The target is a bacterial BON domain-containing protein. The site is a mostly helical surface where charged side chains, many of them arginines, border a small hydrophobic patch. The binder is a nanobody.

Target sequence: MKPLTKLVATMVVLFALTGCQAMTGRTAGENIDDLTITTAVKARLAADKFSTLTRIDVDTVDRVVYLNGVVDSEHEKRRAEDIASLVGNVTKIINNLQVQTQPAPTPQ

Starting nanobody: DVQLQASGGGSVQAGGSLRLSCVASQNVSDFESLGWYRQVPGSQRERVALILDEDITYAGSVEGRFTISRDNAKNSIYLQMNNLKPEDSAVYYCRAWSPGEYWGQGTQVTVSS

Backbone model:
């Protein structure tokens, strides 16, 4: 179920009101850490030599970074993962990037 | 063909130190990324320390205790591990990437409480 990131602007207001126990069970520092991680990963991806990395969707939950989107090559996919790992306090990276290119030739 | 030889593992009491070494068969400055990873049985391999281009980062669980370094003259990377804890026990692997991923054979680190 991916809509946990759903909606975030609207749900943030609702979470502040309805989720005081569940959503406010974390400290503000923990929520800021996830936002800081997302921002830093996006900034590093945008600064990289591969311009396609600017289109990667980045989400962070409990210091786990999720990379989603489409890149042009396996090189770009692996480099994006390594770039995300440069950000401090990241515990795990889930790389869901898809390589959008013609099917790779059989290596024969 | 790149070969990586890892060494320096062993058994140590909690609070102790170990230094892991990884010698590459070619110039380590040629790699885009160099790092140390570890694996506990039943878990996926996890990043411990990484050099990407010139930037260095650590897993949060080891930051402040572990230091990765590179010696280009000896074609080696190192992981200095201080203040070891039982949860640091794992097989440690060095990794090099340029594009083309290469792994060392691993070296066991065991930390007794």
């Amino acid at each position: 179920m991916k809509p946990l990131t759903k909606l975030v602007a609207t749900m943030v207001v609702l979470f502040a009101l309805t989720g005081c126990q569940a959503m406010t069970g974390r400290t503000a520092g923990e929520n800021i850490d996830d936002l800081t991680i997302t921002t830093a990963v996006k900034a590093r991806l945008a600064a990289d030599k591969f311009s396609t990395l600017t289109r990667i969707d980045v989400d962070t939950v409990d210091r786990v970074v999720y990379l989603n989107g489409v890149v042009d090559s396996e090189h770009e996919k692996r480099r994006a993962e390594d770039i995300a790992s440069l950000v401090g306090n990241v515990t795990k990276i889930i790389n869901n990037l898809q390589v959008q290119t013609q099917p790779a030739p059989t290596p024969q | 063909d790149v070969q990586l030889q890892a060494s320096g593992g062993g058994s140590v009491q909690a609070g102790g130190s170990l230094r892991l070494s990884c010698v590459a068969s070619q110039n380590v400055s040629d790699f885009e990324s160099l790092g140390w990873y570890r694996q506990v049985p039943g878990s996926q391999r996890e990043r411990v320390a990484l050099i990407l281009d010139e930037d260095i980062t650590y897993a949060g669980s080891v930051e402040g205790r572990f230091t990765i370094s590179r010696d280009n003259a000896k074609n080696s990377i190192y992981l200095q591990m201080n203040n070891l804890k039982p949860e640091d026990s794992a097989v440690y692997y060095c990794r090099a990437w340029s594009p083309g991923e290469y792994w060392g054979q691993g070296t066991q680190v065991t930390v007794s409480s």

The site comprises target R44, H75, R78, R79, D82, I83, S85 and L86 in helices, with K49 and V90 in loops. Numbering is sequential along each chain and follows no antibody scheme. All structures and outcomes are model predictions, and experiments might show otherwise. Each round changes the best nanobody so far, called the template.

## Round 1: D53->W + R95->T

Binder D53, in CDR2, forms a salt bridge with target R79. Binder R95, in CDR3, pairs with target D82 while lying near the like charge of target R78. With both changes swapped in, the nanobody ends up a weaker predicted binder. No reliable pose emerges, but removing two charge pairs is a plausible cause.

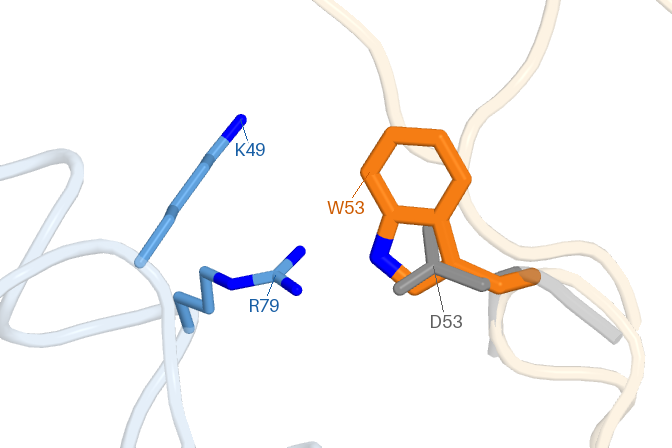
D53->W laid onto the template's pose, with the old side chain gray, the new one orange, and target K49 and R79 blue. Here and below, any dashes link polar atoms that lie close in one sampled model; a bond that most other predictions lack is treated as absent in the text.

## Round 2: L52->H + D53->Q

Binder L52, in CDR2, rests against target D82, I83 and L86, while D53 pairs with target R79. Of template and variant, the better predicted binder is the template. The variant's placement is uncertain. Histidine probably suits the hydrophobic patch poorly, and glutamine lacks the charge for a salt bridge.

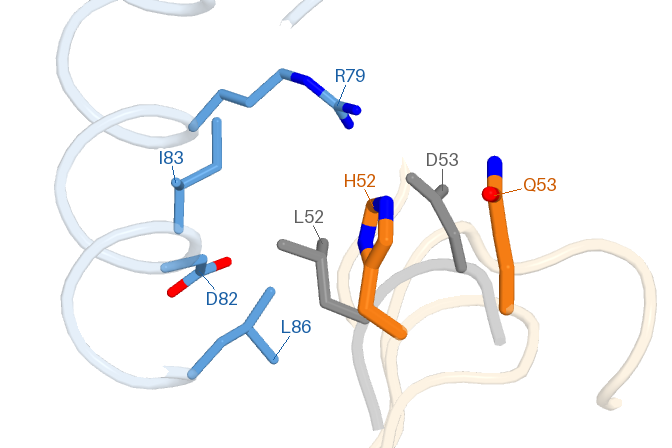
L52->H + D53->Q laid onto the template's pose, beside target R79, D82, I83 and L86.

## Round 3: E32->S + W97->Y

Binder E32, in CDR1, hydrogen-bonds to target H75 and pairs with R79; binder W97, in CDR3, lies against target H75 and R78. In predicted binding, the variant is a step backward. Its contacts are unresolved, though a short, neutral serine may be a poorer partner for target H75.

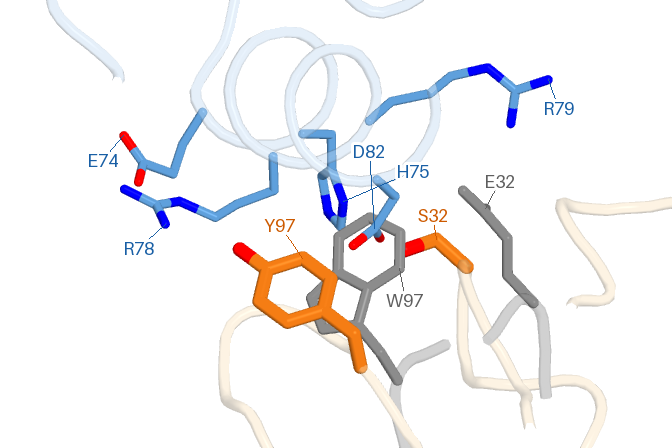
E32->S + W97->Y with target E74, H75, R78, R79 and D82.

## Round 4: E32->D + T57->S

Binder E32 engages target H75 and R79. Binder T57, in CDR2, hydrogen-bonds to the backbone of target S85 and L86 and leans on L86. Against the template, the variant's computed binding is judged about equivalent, and the template stays.

D32 keeps the bond to target H75 but loses the salt bridge. S57 still bonds to target S85 and touches L86, without the second hydrogen bond. The lost interactions therefore seem dispensable here.

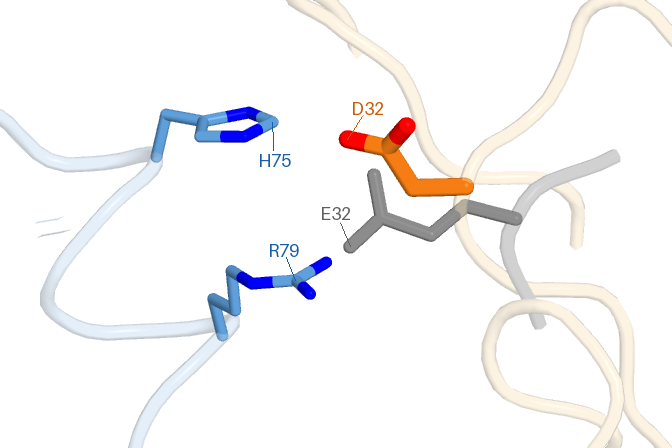
E32->D with target H75 and R79.

## Round 5: D53->W + T57->L

These changes replace the binder's acid facing target R79 and its hydroxyl bonded to the backbone of target S85 and L86. The predicted effect is a looser hold. No dependable pose is found, but neither new side chain can reproduce those polar interactions, which may explain the loss.

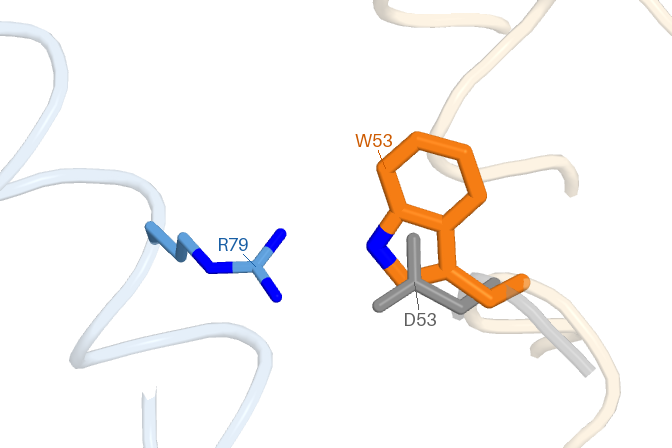
D53->W laid onto the template's pose, near target R79.

## Round 6: L52->K + P99->Q

Binder L52 covers target D82, I83 and L86, and binder P99, in CDR3, touches target H75. The variant's predicted affinity is lower than the template's. Its geometry is uncertain; placing a charged lysine against hydrophobic residues is one likely cost.

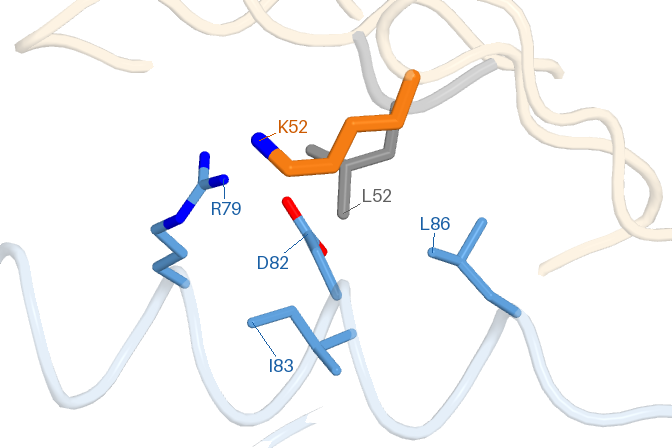
L52->K laid onto the template's pose, with target R79, D82, I83 and L86.

## Round 7: E32->L + D55->A

Binder E32 meets target H75 and R79, while binder D55, in CDR2, pairs with target R44 and touches L86. Swapping in leucine and alanine leaves a weaker predicted binder. The complex cannot be placed reliably, but losing two acids presumably worsens the match to this basic surface.

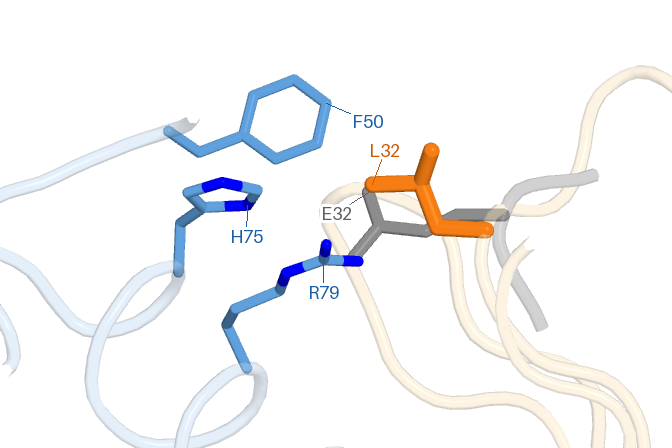
E32->L with target F50, H75 and R79.

## Round 8: S33->N + D53->Q

Binder S33, in CDR1, only grazes target D82, and binder D53 pairs with target R79. Between this variant and the template, the template is expected to bind better. The new contacts are unknown. Neutralizing position 53 is again a suspect, although the larger asparagine may contribute.

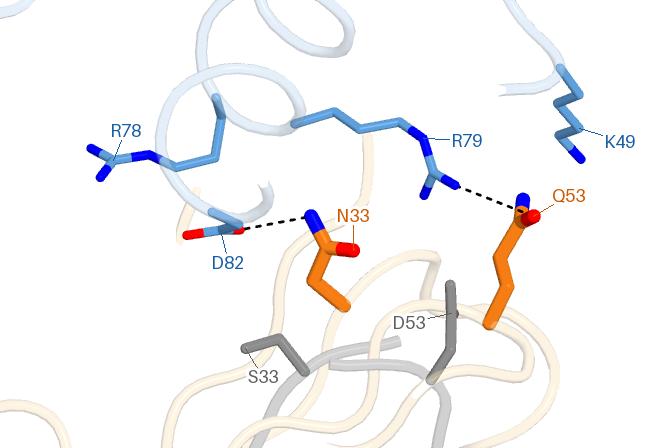
S33->N + D53->Q with target K49, R78, R79 and D82.

## Round 9: E32->S + R95->K

Binder E32 contacts target H75 and R79, and binder R95 bridges to target D82. For modelled binding, the changes are a setback, and no clear pose results. Lysine keeps the charge but lacks arginine's forked hydrogen-bonding group, so either it or the loss of the acid could be responsible.

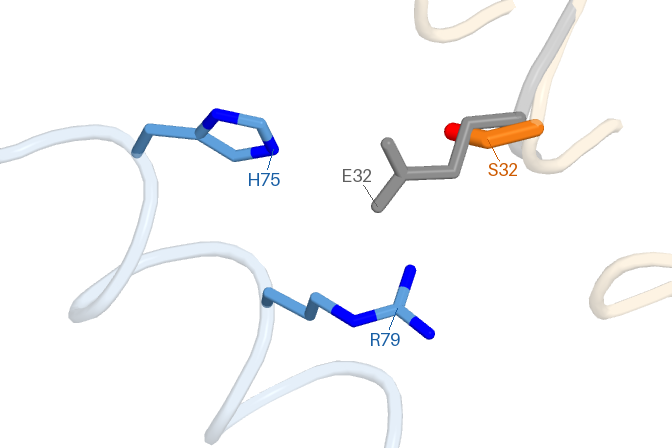
E32->S laid onto the template's pose, beside target H75 and R79.

## Round 10: L52->R + P99->T

Binder L52 sits on target D82, I83 and L86, and binder P99 on target H75. Compared with the template, the variant's computed binding is judged worse. Without a trustworthy structure, the likeliest reading is that arginine, like lysine, is too polar for the hydrophobic patch.

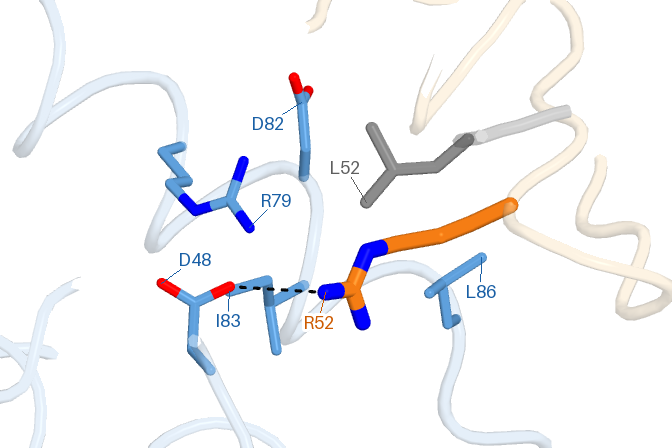
L52->R with target D48, R79, D82, I83 and L86.

## Round 11: D53->E + P99->E

One change lengthens the binder's acid paired with target R79; the other replaces its proline against target H75. The predicted hold is far tighter, and the variant becomes the template.

E53 keeps the salt bridge, and E99 makes a backbone hydrogen bond with target R78. Binder W97 gains packing against target R79 and D82, plus a hydrogen bond to D82. Target R78 is no longer close to the like charge of binder R95, but loses its salt bridge with binder E101. Binder T57 gives up its bond to target L86.

Removing proline may let CDR3 settle differently, and extra negative charge should suit the target's arginines, but neither change can be credited alone.

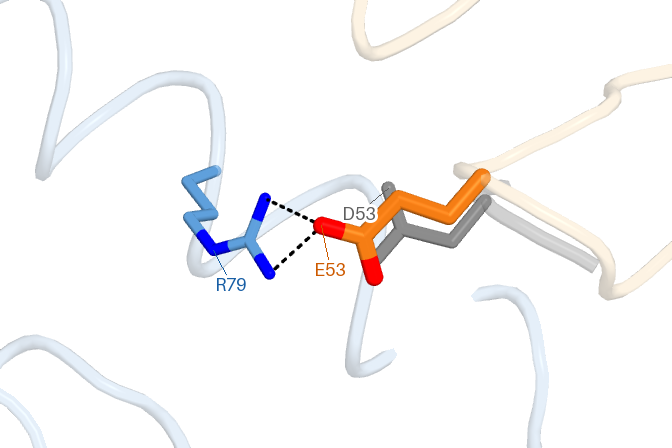
D53->E with target R79.

## Round 12: L50->Y + D55->L

In the new template's CDR2, L50 lies against target D82 and D55 against target L86. Predicted affinity is far lower for the variant. No convincing pose is obtained; tyrosine may crowd the helix, while leucine removes an acid near target R44.

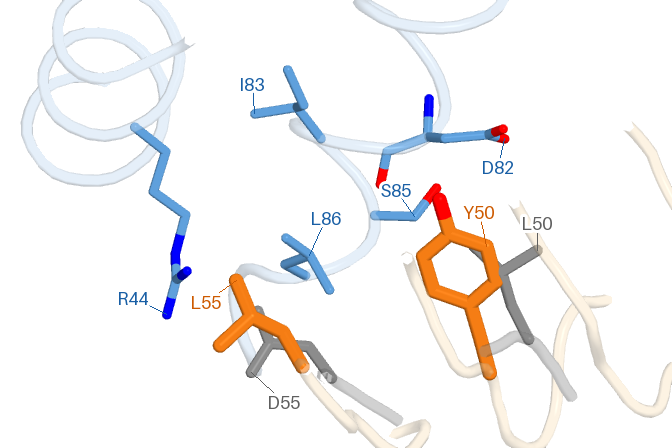
L50->Y + D55->L with target R44, D82, I83, S85 and L86.

## Round 13: L52->G + E101->Q

Binder L52 contacts target D82, I83 and L86, and binder E101, in CDR3, now rests on target R78. With these replacements, the nanobody ends up a far weaker predicted binder. Its contacts cannot be assigned, but glycine probably leaves the hydrophobic patch uncovered, and the lost charge may add to the cost.

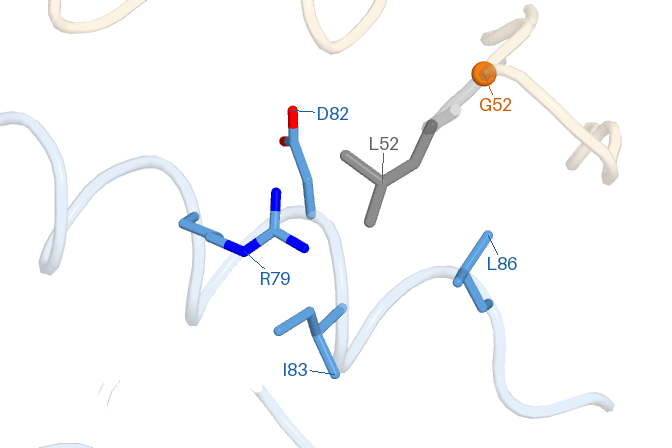
L52->G laid onto the template's pose, with target R79, D82, I83 and L86.

## Round 14: L50->K + S98->G

Binder L50 touches target D82, whereas binder S98, in CDR3, only brushes target H75 and R78. Of the two designs, the template is by far the better predicted binder. The variant has no well-defined pose. Although lysine could in principle pair with target D82, the space may favor a compact nonpolar residue, and glycine may loosen the loop.

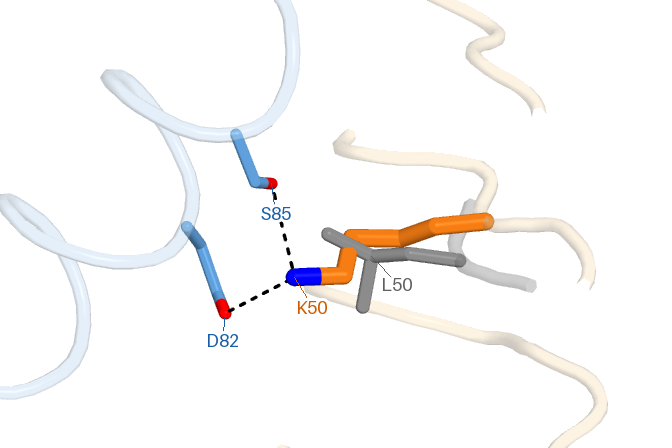
L50->K with target D82 and S85.

## Round 15: D55->E + G100->L

Binder D55 leans on target L86, and binder G100, in CDR3, scarcely reaches target R78. In predicted binding the variant is an improvement, and both changes are carried forward.

E55 keeps the contact with target L86 and forms a salt bridge with target R44, probably helped by its extra methylene. L100 still makes only glancing contact with target R78. The contacts thus point to E55, though it is not tested alone.

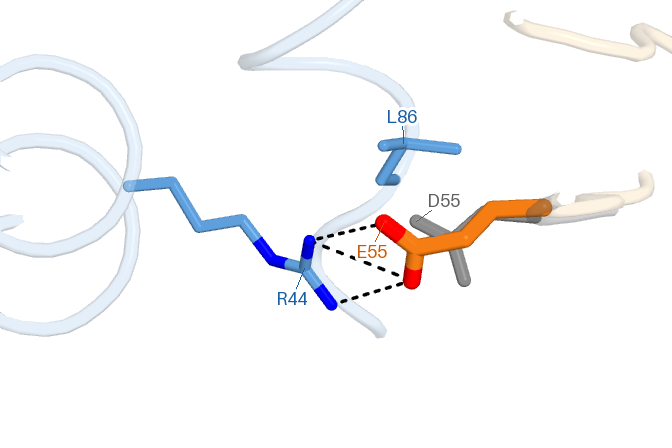
D55->E with target R44 and L86.

## Round 16: T57->S + W97->L

Binder T57 bonds to the backbone of target S85 and touches S85 and L86. Binder W97 spans target H75, R78, R79 and D82, hydrogen-bonding to the last. Set against the template, the variant's computed binding is judged better, and both changes are kept.

S57 retains the backbone bond and the contact with target L86. L97 covers target H75, R78 and R79 but leaves D82. Binder E32 gains packing against target R79, while binder E99 loses its bond with target R78. These contacts do not readily explain the gain.

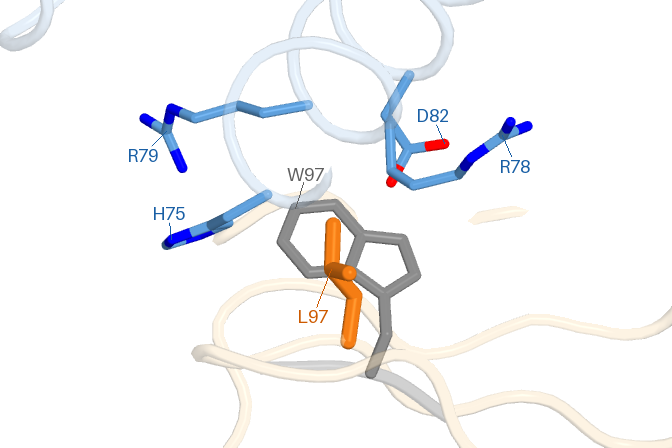
W97->L with target H75, R78, R79 and D82.

## The resulting design

The best design overall comes from round 16. It carries D53->E + D55->E + T57->S + W97->L + P99->E + G100->L, has a confidently modelled interface, and is predicted to bind far better than the starting nanobody.

Final sequence: DVQLQASGGGSVQAGGSLRLSCVASQNVSDFESLGWYRQVPGSQRERVALILEEEISYAGSVEGRFTISRDNAKNSIYLQMNNLKPEDSAVYYCRALSELEYWGQGTQVTVSS

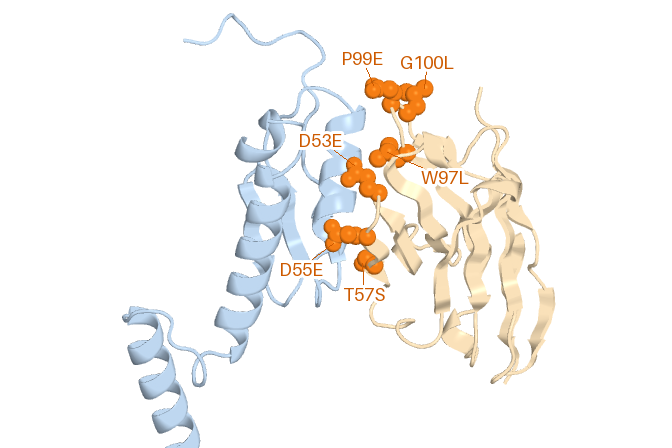
The final complex, with the target pale blue, the binder pale orange, and side chains that differ from the start as orange spheres.

The predictions favor a nonpolar center flanked by acids. Binder L50 and L52 form the center, over target D82, I83 and L86. Binder E32 and E53 engage target R79, and binder E55 reaches target R44, while binder R95 complements target D82. Position 57 suits a small hydroxyl side chain that bonds to the backbone of target S85. In CDR3, leucine at 97 suffices to cover target H75, R78 and R79; E99 and L100 accompany gains but have no clear final contact.

Because every change comes paired, the cautions are inferences. The predictions disfavor polar, basic or absent side chains at binder position 52, tyrosine or lysine at 50, replacement of R95, and neutralizing the acids at 32, 53 or 55.